Client: The site on this putative quinol monooxygenase from Paenibacillaceae mixes greasy side chains with charged and polar ones, across helices and strands. How does a nanobody cover the first kind without leaving the second short of partners?

The target sequence is: MIIIHADLNVLPDKKEAFLEAVKPLIRASQAEKGCIRYTLMHEVGEEKLIYTFVEEWEDQAALDFHNATDHFITFDKLVPSLTSGKTMKVLTTTDTK

The starting nanobody is: QVQLVESGGGLVQPGGRLRLSCAASGFAFSLYSMQWYRQSPGTERELVAAISGNGERTDYGDSVKGRFTISRDNAKTTVYLEMNSLKPEDTATYYCSAKLHFFRYWGRGTQVTVSS

Modelled complex:
């Protein structure tokens, strides 16, 4: 399983556009075969516009497929215009019997 | 720190061959798709070849199909571009790129010149 936490610092004047653009991305990504989890989160009480994609993928093939989808590519092209910064943490886990 | 370091560029005759290498460090290389881009003066940077993280999928620009081969060695954290049947039109600065999710990294480029 591959876990991704991707933080995006959203520009103050772009908040509404960002949240609208994210909705179709989340819906289509959750429908992908290898998608275990795909959510957008924000810390309660945080005034900075920092939004976190929390994603869980079955394996590398599922993540590779996601990165090539039209819904991901479309949103990814918008990220530079909507955000001032980004960070990412990627974790890999193995099943235990 | 993320680093992508291209090598193997140079001057070659038309019909010649070159092998470019890109040594990567500072990130989980096997999770990233890798690409070669090229740019000639006065043009936009164009995709030459791409390879998925596990190496199972490749894609090529129309002008290089059948002549260029992208490959990767995840144990050596290195991506390669085998360039055959080189033409003057292939003259450009070649850039290595790594992409995962919203993140893209670039190398500084290596020059390939195809001339008599």
């Amino acid at each position: 399983m591959i876990i991704i936490h991707a933080d995006l610092n959203v520009l103050p004047d772009k908040k509404e556009a960002f949240l609208e653009a994210v909705k179709p991305l989340i819906r289509a990504s959750q429908a992908e075969k290898g998608c275990i989890r795909y959510t957008l989160m924000h810390e309660v009480g945080e005034e900075k516009l920092i939004y976190t994609f929390v994603e869980e993928w079955e394996d590398q093939a599922a993540l590779d497929f996601h990165n090539a989808t039209d819904h991901f590519i479309t949103f990814d092209k918008l990220v530079p215009s909507l955000t001032s910064g980004k960070t990412m943490k990627v974790l890999t886990t193995t099943d235990t019997k | 720190q993320v680093q992508l370091v291209e090598s193997g560029g140079g001057l070659v005759q038309p019909g010649g061959r070159l092998r470019l290498s890109c040594a990567a460090s500072g990130f989980a290389f096997s999770l990233y798709s890798m690409q070669w881009y090229r740019q000639s003066p006065g043009t936009e940077r164009e995709l030459v070849a791409a390879i998925s993280g596990n190496g199972e999928r490749t894609d090529y620009g129309d002008s290089v199909k059948g002549r260029f081969t992208i490959s990767r060695d995840n144990a050596k954290t290195t991506v390669y571009l085998e360039m055959n049947s080189l033409k003057p039109e292939d003259t450009a600065t070649y850039y290595c790129s790594a992409k995962l999710h919203f993140f893209r990294y670039w190398g500084r480029g290596t020059q390939v010149t195809v001339s008599s």

Consultant: That depends on the position. Both the complexes and the binding outcomes I describe are computed predictions, not measurements. Numbering runs sequentially along each chain, without an antibody scheme.

Client: Take S30Q in the binder's CDR1, where serine only grazes the target's Q60.

Consultant: Predicted binding is essentially unchanged. Glutamine also just brushes Q60, so its extra length seems to find no use. The start remains the working design.

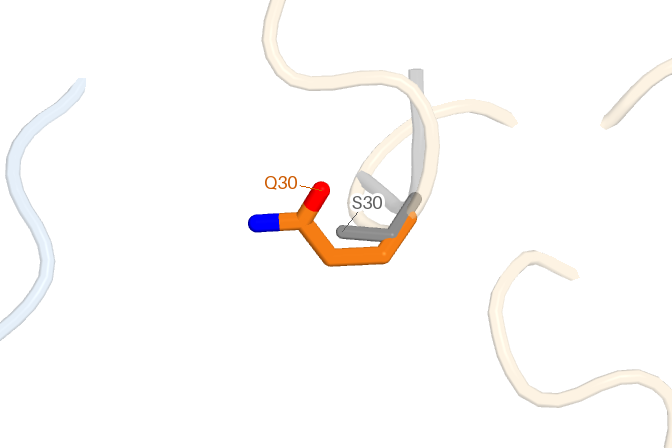
S30Q, with the old side chain gray and the new one orange; target residues, blue in these close-ups, are too distant to appear here. Each close-up shows one of several predicted models, with close polar atoms joined by dashes; the discussion ignores those that don't recur across predictions.

Client: What about F102L in CDR3? The phenylalanine sits against the target's A6, L8, F53, F72, F75, D76 and V79, and its backbone hydrogen-bonds to K86.

Consultant: That is expected to reduce affinity. Leucine keeps the backbone bond but loses the target's A6 and F53, although binder L31 picks up I2. It probably underfills this aromatic-lined pocket.

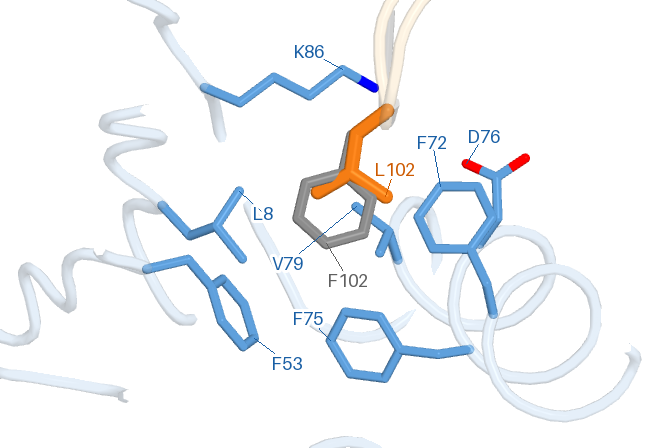
F102L among target residues including L8, F53, F72 and F75.

Client: And L100Y? This CDR3 leucine rests on the target's L63 and M88.

Consultant: Predicted binding is much weaker, and no reliable pose emerges. A rigid, bulky ring may not fit where the leucine lies, though there are no trustworthy contacts to confirm that.

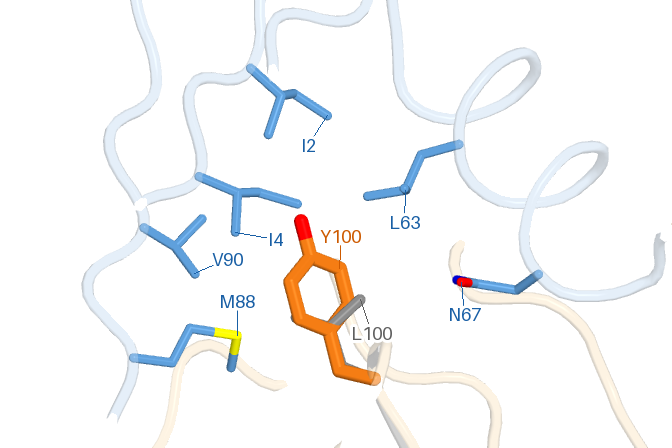
L100Y with target residues including I4, L63, M88 and V90.

Client: Suppose the pocket phenylalanine, next to the target's F53, F72 and F75, gains a hydroxyl: F102Y.

Consultant: It comes out level in the prediction. Tyrosine preserves the contacts and adds packing on K86, while binder L31 reaches I2 and H101 hydrogen-bonds to N67. The shared ring appears to be what counts. The working design stays as it is.

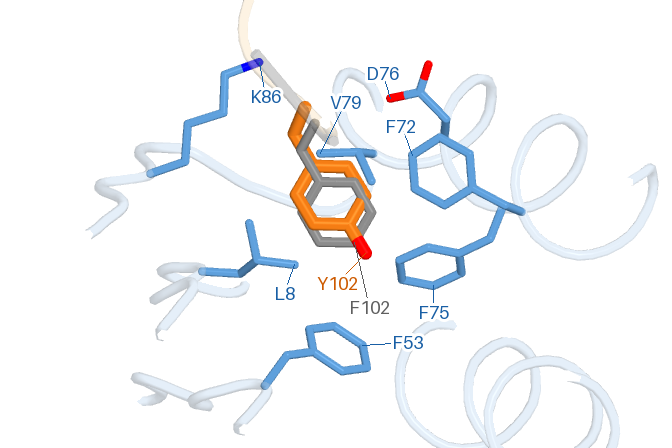
F102Y surrounded by target residues including F53, F72, F75 and K86.

Client: In CDR2, N54 makes only glancing contact with the target's Q60 and D64. What does N54S do?

Consultant: Expected affinity hardly moves, so it is not kept. Serine hydrogen-bonds to D64 through both side chain and backbone, but such bonds may only replace those made with water.

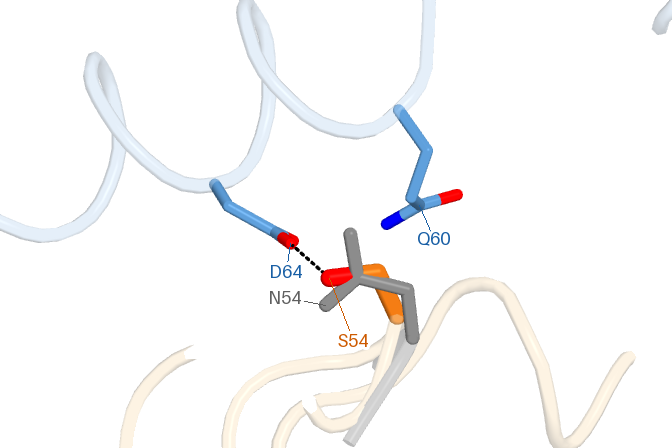
N54S beside the target's Q60 and D64.

Client: How about Y32H/S52L/L100I? Y32 skims the target's M88, S52 lies against D64, and L100 covers L63 and M88.

Consultant: The variant comes out far behind in the prediction, without a dependable pose. Leucine might crowd the acidic D64, or isoleucine's branching might suit position 100 poorly, but no single change can be blamed.

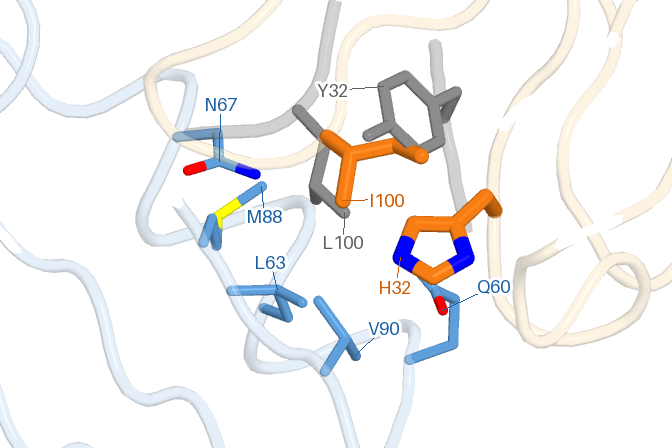
L100I and Y32H with target residues including Q60, L63 and M88.

Client: And F102N, replacing the ring that contacts the target's F53, F72 and F75?

Consultant: That is expected to reduce affinity sharply, and the complex cannot be placed with confidence. A small polar amide would likely leave the pocket unfilled while giving up its water.

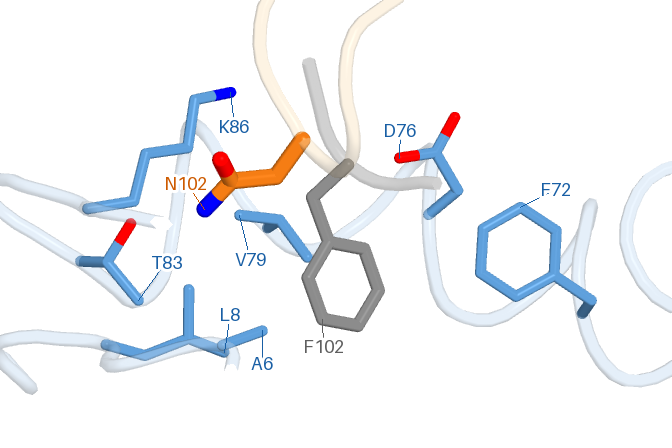
F102N laid onto the earlier design's pose, near the target's A6, L8, F72 and V79.

Client: Consider S30N/G53L/F102Y. S30 grazes the target's Q60, G53 barely reaches Q60 and D64, and F102 occupies the pocket.

Consultant: Predicted binding is stronger, and this becomes the working design. Binder L53 packs on Q60, L63 and D64, with a backbone hydrogen bond to D64, and N30 makes a backbone bond to Q60. Y102 stays in the pocket without its backbone bond to K86. Binder R57 gains a salt bridge to D64, and L31 trades V90 for I2. Covering the helix with leucine is a plausible reason, since F102Y alone was neutral, but the combination cannot prove it.

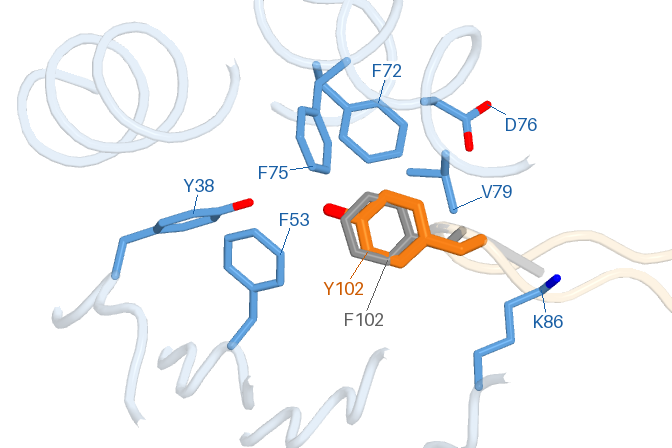
F102Y with target residues including Y38, F53, F72 and F75.

Client: From there, what of L100F? The leucine now contacts the target's M88 and V90.

Consultant: It falls well behind in the prediction. Yet phenylalanine adds I4 and L63, and binder L31, H101 and Y102 also gain contacts, so the contacts do not explain the loss. Together with L100Y, it suggests that rings suit this position poorly.

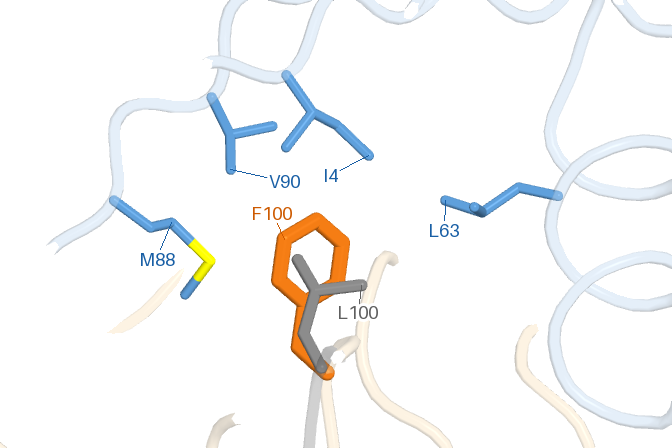
L100F against the target's I4, L63, M88 and V90.

Client: What happens with N54T, where asparagine still only brushes the target's Q60 and D64?

Consultant: This is expected to enhance affinity, and it joins the working design. Threonine packs on both residues and hydrogen-bonds to D64. Binder S52 also bonds to D64, while L53 loses its backbone bond there. Serine offered a hydroxyl too, so threonine's methyl may supply the useful packing, although serine was tried in a different background.

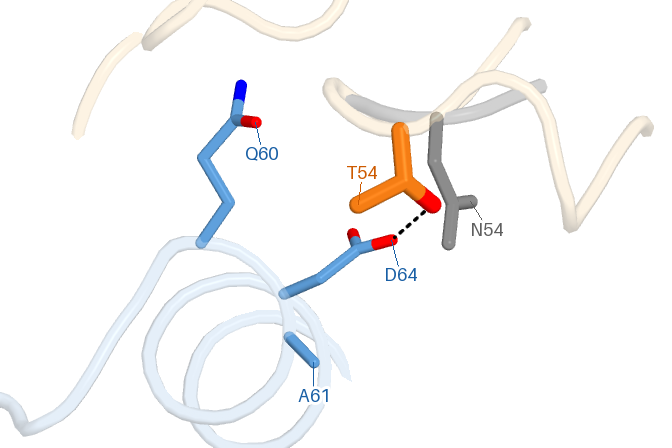
N54T next to the target's Q60, A61 and D64.

Client: And L31D? That CDR1 leucine leans on the target's I2.

Consultant: Predicted binding is far weaker, with no credible pose. Pressing a charge against a hydrocarbon side chain would probably cost hydration and return nothing.

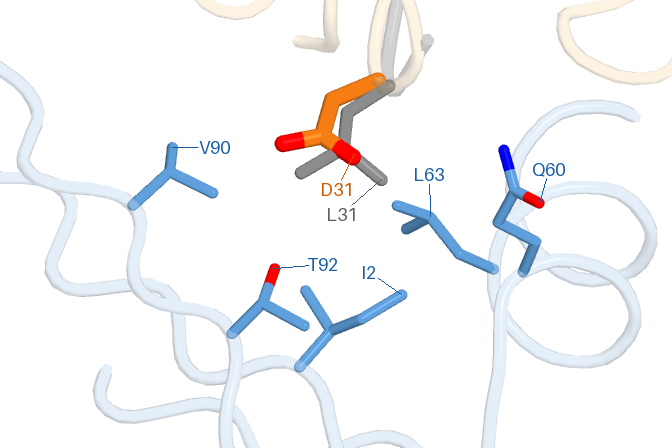
L31D laid onto the earlier design's pose, near the target's I2, L63 and V90.

Client: S52 now hydrogen-bonds to the target's D64. How does S52P fare?

Consultant: Expect a large drop in predicted affinity. Proline has no hydrogen-bond donor and hardly meets D64. Binder R57 loses its salt bridge and its bond to the D64 backbone, and T54 shifts its packing from D64 to A61. L53 and T54 gain backbone bonds to D64, but these apparently cannot make up for the disrupted network.

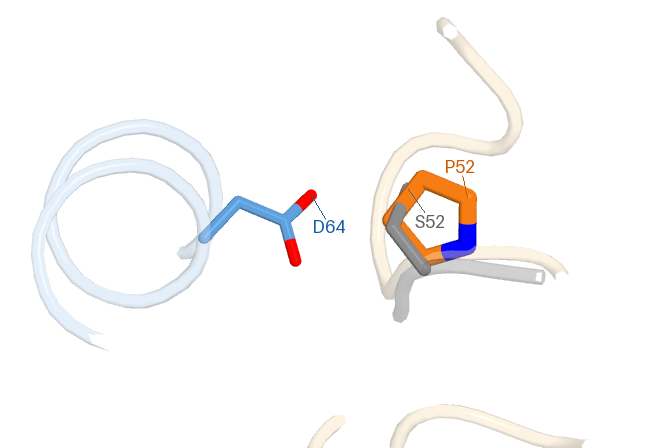
S52P beside the target's D64.

Client: Take S52R/Y102D/F103W. S52 bonds to the target's D64, Y102 fills the pocket, and F103 lies along K86, T87 and M88.

Consultant: The prediction puts it far behind and yields no convincing pose. Aspartate in a greasy pocket, near the target's D76, is a natural suspect given F102N, but either of the other changes could contribute.

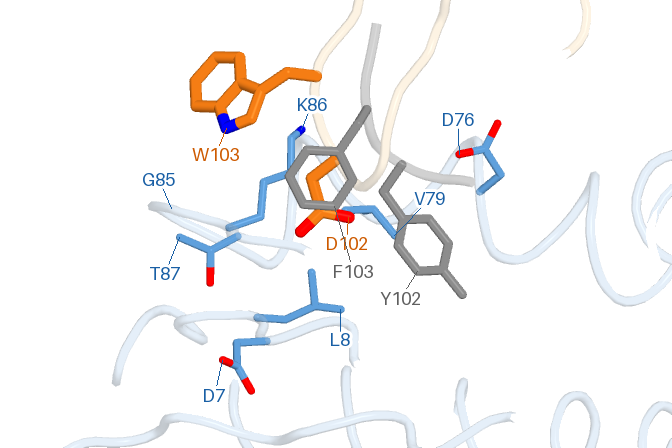
Y102D and F103W laid onto the earlier design's pose, near target residues including L8, D76, K86 and T87.

Client: What about H101I in CDR3? Histidine packs on the target's I4, E55 and F72, and hydrogen-bonds to E55.

Consultant: It comes out ahead in the prediction and is carried into the working design. Isoleucine gives up E55 and packs on I4, F72 and M88. Binder Y102 lets go of L8 and hydrogen-bonds to Y38, while L53 and T54 gain backbone bonds to D64. A nonpolar fit among these greasy neighbors seems worth more than the lost hydrogen bond.

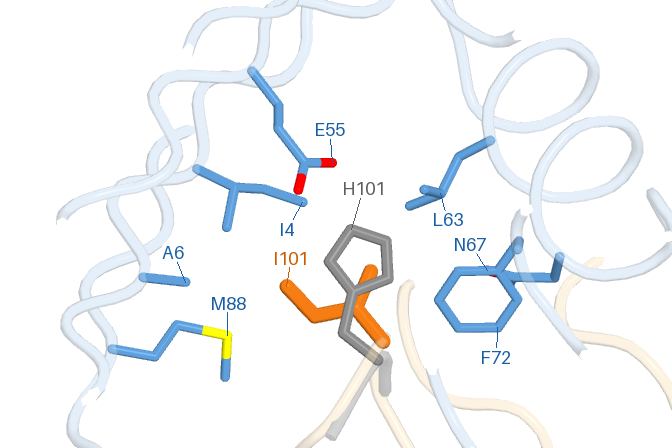
H101I among target residues including I4, E55, F72 and M88.

Client: N30 bonds to the target's Q60 through its backbone. What if N30S restores the original serine?

Consultant: Predicted binding is about the same. Serine keeps that bond and adds a side-chain bond to Q60, with no evident benefit. N30 stays.

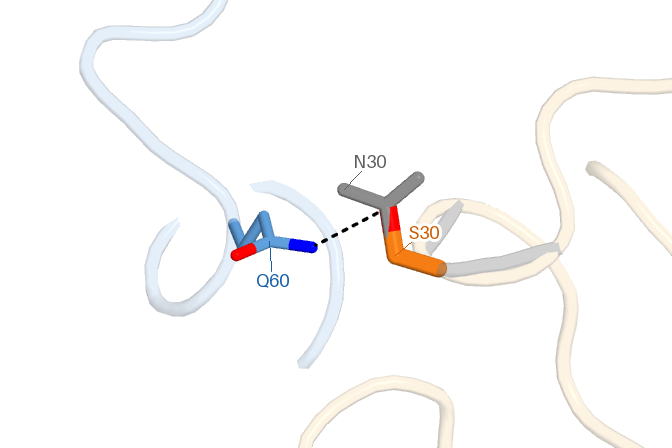
N30S beside the target's Q60.

Client: And N30I, putting a nonpolar residue at that same backbone contact with Q60?

Consultant: The prediction shows no real difference, so N30 is retained. The backbone bond survives, and binder L53 adds its own to Q60. A main-chain contact would explain why the side chain matters so little.

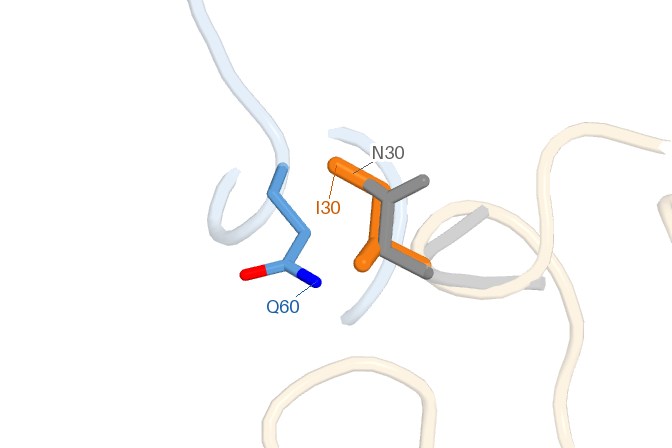
N30I beside the target's Q60.

Client: How about L53F in the binder? The leucine covers the target's Q60, L63 and D64, with a backbone bond to D64.

Consultant: That is expected to reduce affinity substantially. The ring touches the same residues but loses the backbone bond. Binder T54 also loses its hydrogen bonds to D64, and N30 its bond to Q60. The extra bulk probably nudges the loops out of bonding position.

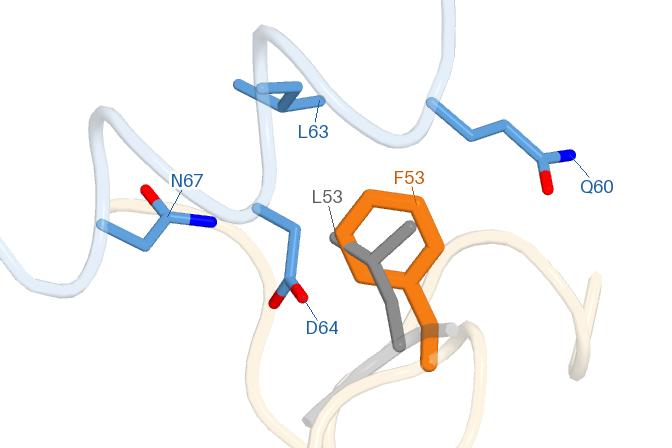
L53F against the target's Q60, L63, D64 and N67.

Client: Which design is best overall?

Consultant: The one carrying S30N/G53L/N54T/H101I/F102Y. Its predicted binding is much stronger than the start's, and its interface is modeled with confidence.

Its sequence is: QVQLVESGGGLVQPGGRLRLSCAASGFAFNLYSMQWYRQSPGTERELVAAISLTGERTDYGDSVKGRFTISRDNAKTTVYLEMNSLKPEDTATYYCSAKLIYFRYWGRGTQVTVSS

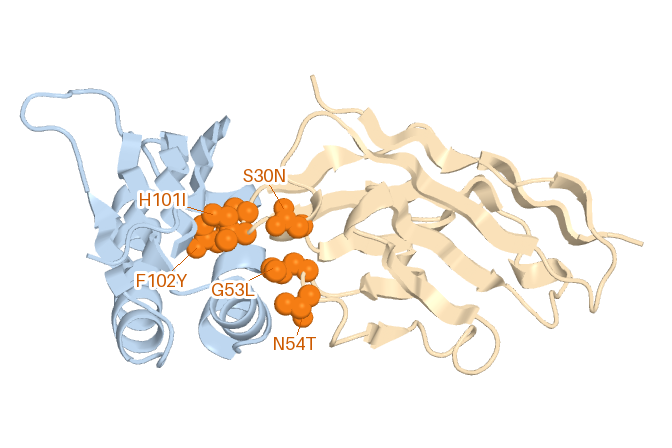
The final complex, with the target pale blue, the binder pale orange and the side chains that differ from the start as orange spheres.

Client: So what does this target want from a binder?

Consultant: The predictions favor a nonpolar CDR3 core: phenylalanine or tyrosine at 102 among the target's F53, F72 and F75, isoleucine at 101 against I4 and F72, and leucine at 100 on M88 and V90. Binder L31 covers I2. Binder F103 along the target's K86 to M88 and K99 paired with D76 also contribute contacts, though neither was changed alone.

Around the target's D64, they favor hydrogen-bond donors and modest packing from CDR2: serine at 52, leucine at 53, threonine at 54 and arginine at 57. Position 30 tolerates varied side chains.

They disfavor rings at binder positions 53 and 100, proline at 52, aspartate at 31, and smaller, nonaromatic residues at 102. Extra contacts alone do not ensure stronger predicted binding; the side chain's shape and polarity have to suit its surroundings.